Minibinder design against Flavobacteriales thiopurine S-methyltransferase

The target is thiopurine S-methyltransferase from Flavobacteriales.

Target sequence: MLDSTYWNNRYLSNETGWDIGHASPAIIEFFADKDKDAKILIPGCGNAYEGEVLHRQGFKNITLADFAEETKTNFLNRYEHFEPNQFHVGDFFELNGTFDYIVEQTFFCALAPSLREKYVFKMKELLHVEGKLVGLMFDAPMHIDHPPFGGSKEDYLALFGDHFGAVRIEKCQNSIPPRAGKELWIEIGHS

Starting minibinder sequence: MEFDDLTPEEQRELERLYGEFKEALRRFRAAREAGDKAEIEKAGPELMDALMREDDYYRLLRAQR

Modelled complex:
Amino acid sequence: MLDSTYWNNRYLSNETGWDIGHASPAIIEFFADKDKDAKILIPGCGNAYEGEVLHRQGFKNITLADFAEETKTNFLNRYEHFEPNQFHVGDFFELNGTFDYIVEQTFFCALAPSLREKYVFKMKELLHVEGKLVGLMFDAPMHIDHPPFGGSKEDYLALFGDHFGAVRIEKCQNSIPPRAGKELWIEIGHS
Amino acid sequence: MEFDDLTPEEQRELERLYGEFKEALRRFRAAREAGDKAEIEKAGPELMDALMREDDYYRLLRAQR
């Protein structure tokens, strides 16, 4: 019988694994003391484990977004309590709305670097004036010609700093093991 | 599956697991506030484990329906 040590070691040995089957603790920690009525967008949500946990904790105003219809189907089969109309399938750059928080995890690194300024302008458009882009970005070079694409704290400060008045980027202290030492926590807002 | 659809035993266990998450969160935040690197390195994995236990139990309950 495989025990918890075996499974924990497999998670730790997965150096390229983006998905450990659970929500990132840094994101859940950030929201633990936030207003449950906050409007939250999670773009490029993939399996959307953070959306599931936050919704279960009382955050009912969550919009999930991904380009693949299969992602929505898989999520709703796993967590049928979520309102299907709050899961948007389509192009992130055509999404509309105004949000108090936008959660970044593994979406930015999946975008071609040529789209990074377009991402920044779209985040400005989607954020409420007091809203924050929060989450995790890689602090590592990663791949050049295919995702995940990397970056550094300096790259992100330059990219966001010309467009946002409040940019806070720090080493993440509670990354999941496969990403430990490779992540920055971001909090970015208009001012 | 709604919380109110669960048996009293299932409700109590989910509440217990959520309580463990909240306590792990308190310990992690206290360690970070104190700047205690050794305790951060211990409390971070413990917070992750608490989240995983709650998620795993919820998934078990769903699979039984």

All structures and binding outcomes on this page come from a computer model rather than from experiment.

Round 1 makes the binder mutations Leu51→Ile/Asp55→Asn, and the pair is predicted to be deleterious. Both sit in the second helix, where one changes the branching of a hydrophobic side chain and the other removes a negative charge. The model cannot place either the starting design or this variant on the target with confidence, so there are no dependable contacts to explain the result. The starting design remains the best design so far.

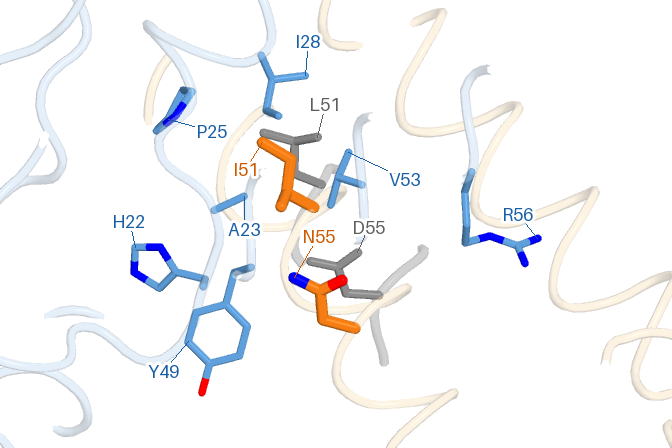
Leu51→Ile/Asp55→Asn near target His22, Pro25, Ile28 and Arg56, with old side chains in gray, new ones in orange and target residues in blue. These views use one predicted model apiece and draw its polar contacts as dashes; some don't hold up in repeat predictions, and the text doesn't count them.

In round 2, Leu47→Ala/Leu51→Thr comes out behind the starting design in the prediction. Two leucines on the binder's second helix give way to smaller residues, one of them polar. Losing hydrophobic surface may be the cost, but the placement is still uncertain and neither mutation can be singled out.

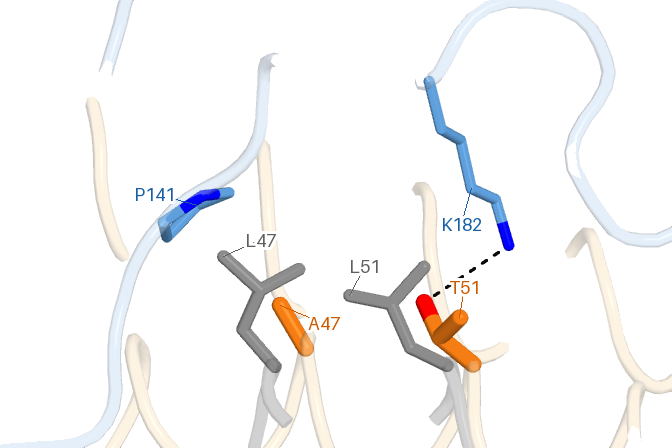
Leu47→Ala/Leu51→Thr with target Pro141 and Lys182, the earlier binder superimposed on the new pose.

Round 3 tries Arg62→Met, which is predicted to be neutral. Near the end of the second helix, a long, positively charged side chain becomes an uncharged, flexible one. The binder has no reliable position on the target either way, and Arg62 stays.

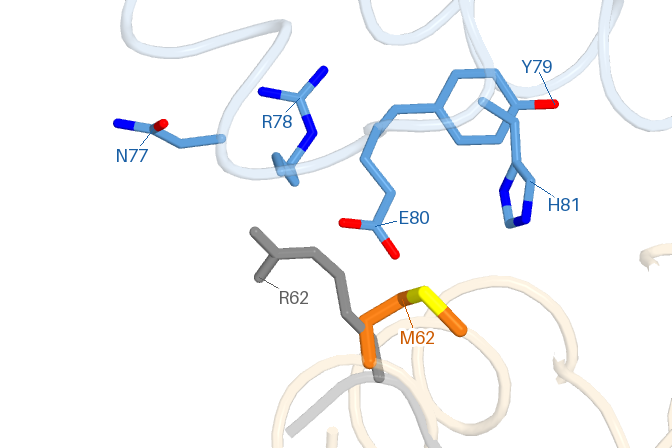
Arg62→Met beside target residues Asn77 to His81.

Leu25→Gln/Arg62→Gln, in round 4, is predicted to be deleterious. It puts a polar amide in place of a hydrophobic residue on the first helix and a charged residue on the second. With no trustworthy pose before or after, the cause is unclear, and both mutations are dropped.

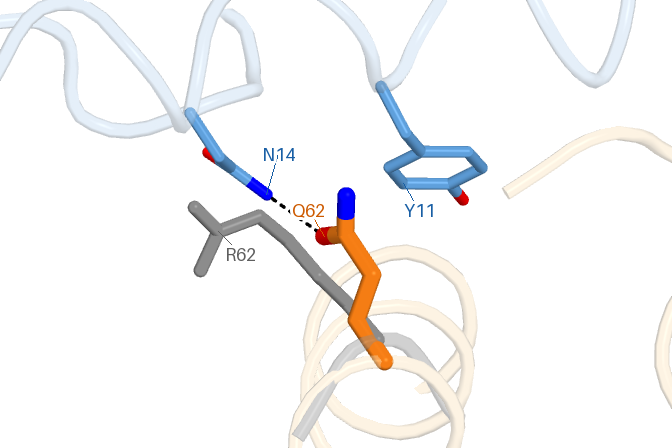
Arg62→Gln with target Tyr11 and Asn14, the earlier binder superimposed on the new pose.

Round 5 tests Arg29→Tyr, and the variant falls behind in the prediction. An aromatic ring replaces a positive charge on the binder's first helix. The docking remains too uncertain to say which interactions change, so the starting design is kept.

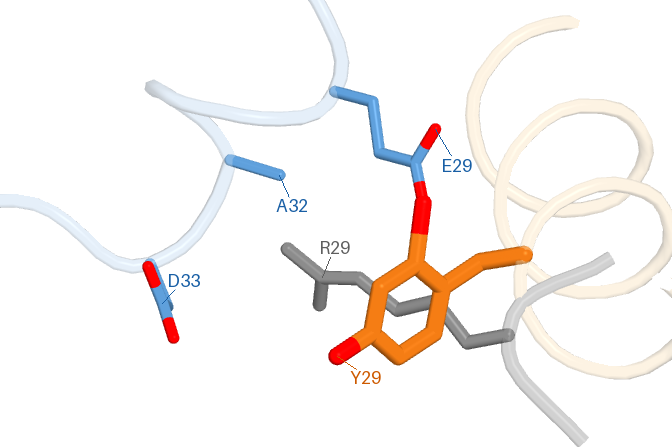
Arg29→Tyr near target Glu29, Ala32 and Asp33.

Round 6 introduces Glu2→Leu/Gly44→Ala, which is predicted to be strongly beneficial. The binder now takes up a well-defined position on the target. Leu2, in the N-terminal loop, rests against target His81, and Ala44, in the second helix, touches target Asn174. Leucine offers the histidine ring a nonpolar surface that glutamate largely lacks, while alanine adds a methyl group and generally stabilizes a helix better than glycine. Either or both could account for the gain. This variant becomes the best design so far.

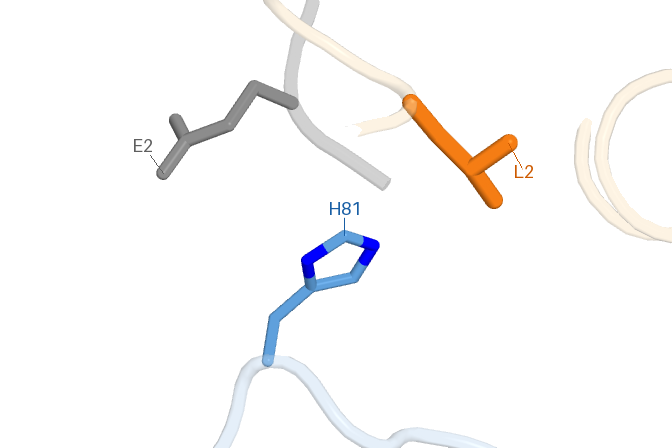
Glu2→Leu next to target His81.

In round 7, Tyr58→Ala comes out far behind that design in the prediction. Binder Tyr58, on the second helix, lies against target Arg56, and with alanine there the model no longer settles on a pose. An aromatic ring makes a good partner for the long chain and flat, charged tip of arginine, and a methyl group probably cannot replace it. Tyr58 is retained.

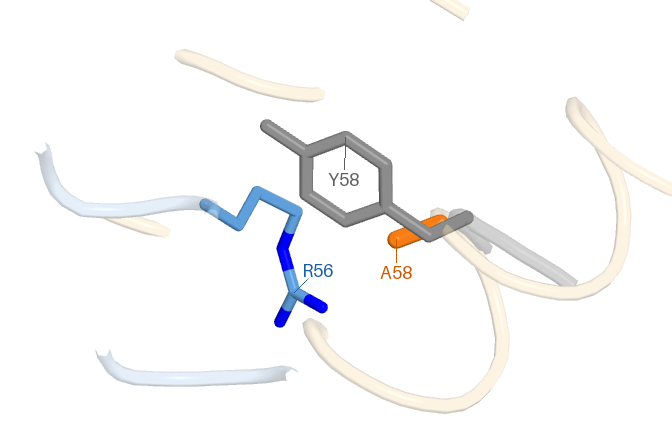
Tyr58→Ala beside target Arg56.

Round 8 combines Leu2→Ser/Met48→Glu and is predicted to be deleterious. Ser2 forms a backbone hydrogen bond to target His81 but gives up the leucine's nonpolar contact. On the second helix, Met48 nestles among target Pro25, Ile176 and Pro177. Glu48 still reaches Pro25 and now touches and hydrogen-bonds to target His22, but leaves Ile176 and Pro177. Elsewhere, binder Phe3 meets target Arg56, and binder Asp55 loses its own hydrogen bond to His22. The new interactions apparently do not repay the lost hydrophobic packing, though the blame cannot be divided between the mutations. Neither is kept.

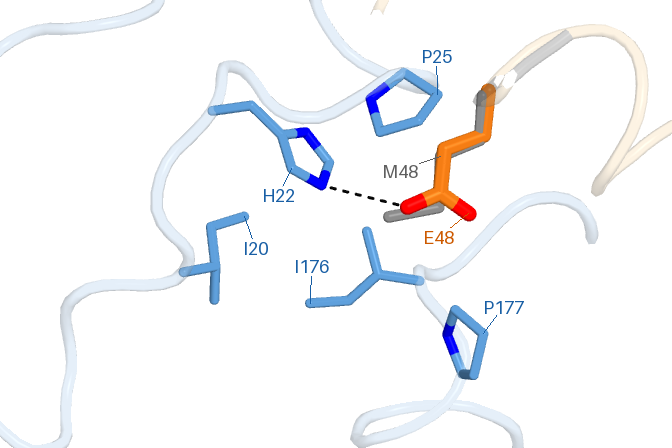
Met48→Glu among target His22, Pro25, Ile176 and Pro177.

For round 9 the mutations are Glu54→Pro/Tyr58→Arg, and the predicted effect is strongly deleterious. Both original residues engage target Arg56, Glu54 through a salt bridge and Tyr58 through its ring, and the variant cannot be docked reliably. Proline removes the complementary charge and is likely to distort the helix, while arginine would bring a positive charge up to another. The result agrees with round 7 on the value of Tyr58, but the proline alone might be enough to cause it.

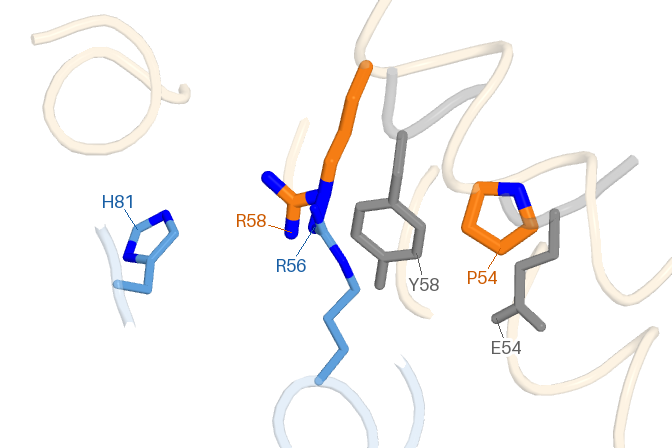
Glu54→Pro/Tyr58→Arg near target Arg56 and His81.

Round 10, Tyr18→Leu/Arg29→Lys, lands far behind the best design so far in the prediction. On the first helix, Tyr18 has no consistent target contact, whereas binder Arg29 forms salt bridges with target Glu29 and Asp33 and hydrogen-bonds to the backbone of Glu29. After the change, the pose is uncertain. Lysine keeps the charge but lacks arginine's broad guanidinium group, which can serve several acceptors at once. That is a plausible cause, although a contribution from Tyr18 cannot be excluded.

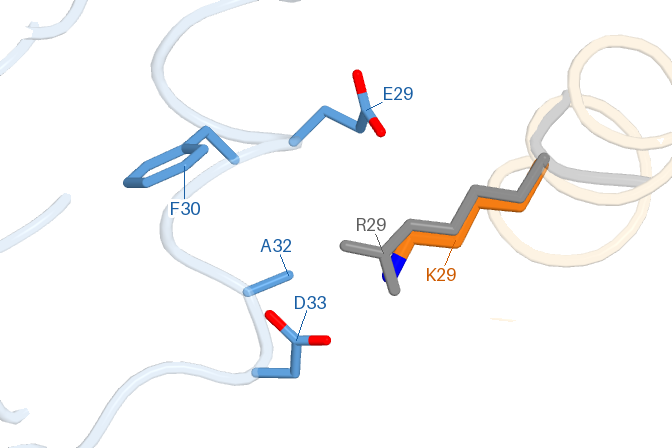
Arg29→Lys near target Glu29, Ala32 and Asp33, the variant superimposed on the earlier design's pose.

Glu41→Ala, the mutation in round 11, is predicted to be deleterious. Neither glutamate nor alanine at this position on the second helix makes lasting contact with the target, so the contacts do not explain the loss. Glu41 stays.

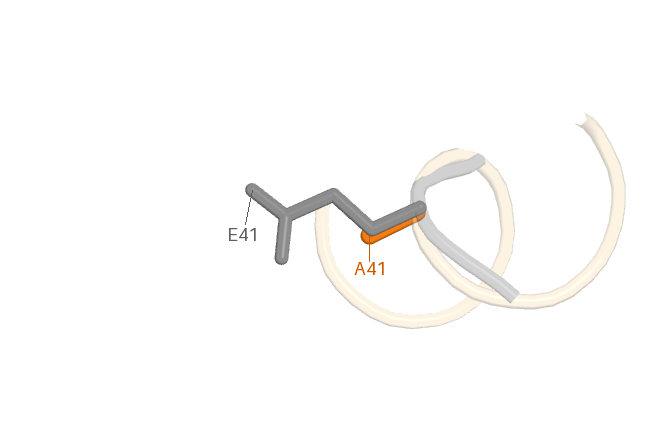
Glu41→Ala, with no target residue near enough to be shown.

With Phe28→Ser in round 12, the prediction puts the design far behind. Phe28 projects from the binder's first helix against target Glu29, Gln173 and Asn174, and the serine variant has no well-defined pose. Although these target residues are polar, their carbon atoms and flat amide groups give a ring something to lie against. Serine is probably too small to span them, and the mutation is discarded.

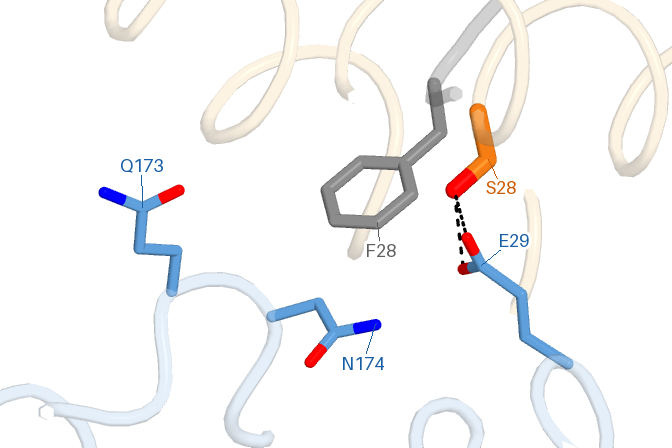
Phe28→Ser facing target Glu29, Gln173 and Asn174.

Round 13 makes Leu25→Val, which is predicted to be beneficial. Valine touches the same target residues as leucine, Glu29 and Ala32, so the visible differences lie elsewhere. Binder Tyr18 now meets target Gln57, and binder Arg29 lies against target Glu29, though it also approaches the like charge of target Lys34. The shorter side chain may let the first helix sit closer to the target. Val25 joins Leu2 and Ala44 in the best design so far.

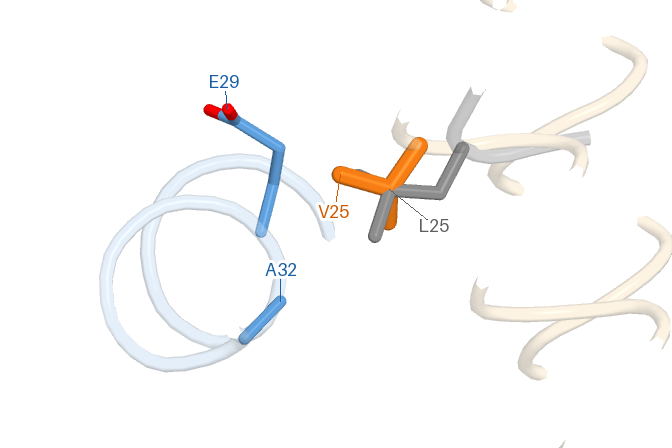
Leu25→Val against target Glu29 and Ala32.

In round 14, Leu2→Ile/Met52→Arg comes out ahead in the prediction. Where Leu2 touches only target His81, Ile2 also reaches target Arg56 and Tyr79 and makes a backbone hydrogen bond to His81. On the second helix, Met52 touches target His22, but Arg52 has no regular partner. Binder Tyr58 gains both packing and a hydrogen bond with His81, and binder Phe21 gains contact with target Ala32. A snugger fit around His81 is a likely explanation, but neither mutation is tested alone. Both are carried forward.

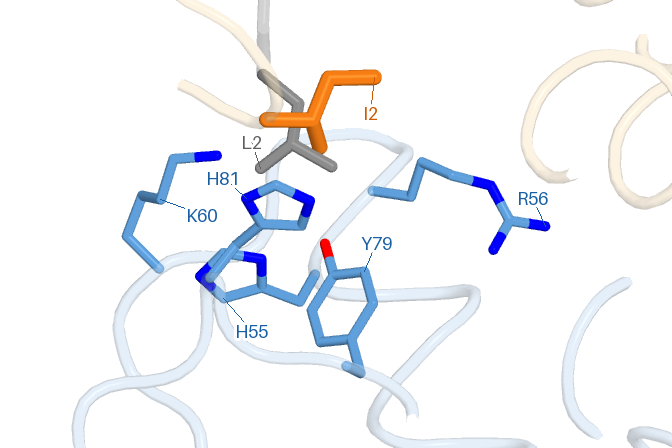
Leu2→Ile near target Arg56, Tyr79 and His81.

Round 15 tests Phe3→His/Tyr58→Gln, a pair predicted to be deleterious. Phe3, in the N-terminal loop, leans on target His81, and His3 does not hold that contact. Gln58 still touches target Arg56 but loses the tyrosine's contacts with Tyr79 and His81, including the hydrogen bond. Also lost are the binder's Ile2 backbone bond to His81, its Tyr18 hydrogen bond to target Lys36 and its Phe21 contact with target Ala32. In return, binder Met48 meets target Asn174, and binder Arg52 and Asp55 engage target His22. The binder seems to shift away from His81 once these side chains become more polar, and the pair is not kept.

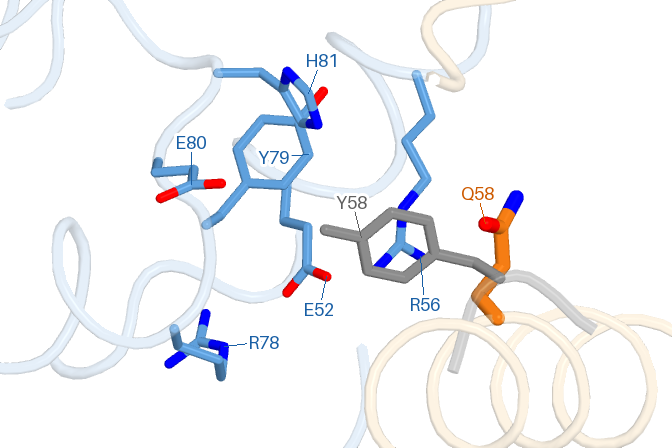
Tyr58→Gln near target Arg56, Tyr79 and His81.

The best design overall is the one from round 14, which differs from the start by Glu2→Ile/Leu25→Val/Gly44→Ala/Met52→Arg. It comes out far ahead of the starting design in the prediction, and its interface is modelled with confidence.

Final sequence: MIFDDLTPEEQRELERLYGEFKEAVRRFRAAREAGDKAEIEKAAPELMDALRREDDYYRLLRAQR

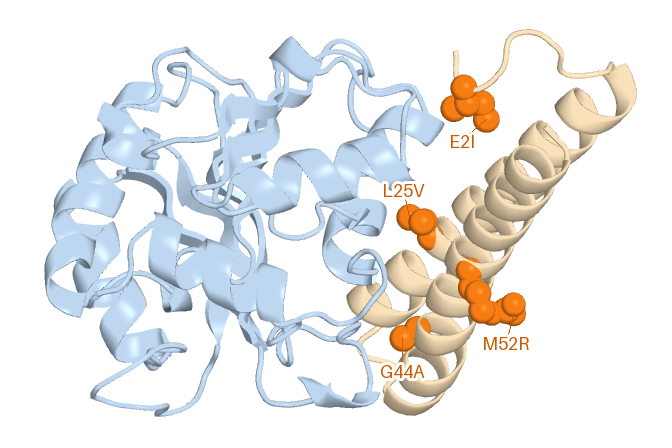
The final complex, with the target in pale blue, the binder in pale orange and side chains that differ from the start as orange spheres.

For this target, the predictions favor a binder with aromatic side chains at positions 28 and 58. Phe28 covers target Glu29, Gln173 and Asn174, and Tyr58 covers target Arg56, Tyr79 and His81. Shrinking either on its own is predicted to be very costly. Between target Glu29 and Ala32, the compact Val25 is favored over leucine.

The evidence for other positions comes mostly from paired mutations or modelled contacts. It favors nonpolar Ile2 and Phe3 around target His81, Ala44 against target Asn174, and Met48 and Leu51 on the hydrophobic patch around target Pro25. Binder Arg29 and Arg32 complement the acidic surface of target Glu29, with Arg29 also reaching Asp33. Binder Asp55, Arg59 and Arg62 pair with target Arg56, Glu52 and Glu80, respectively, and binder Tyr18 hydrogen-bonds to target Lys36.

The predictions argue against trading the nonpolar contacts for polar ones, placing proline in the second helix, or assuming that lysine can stand in for Arg29. Even a residue with no lasting target contact, such as binder Glu41, is not necessarily free to change.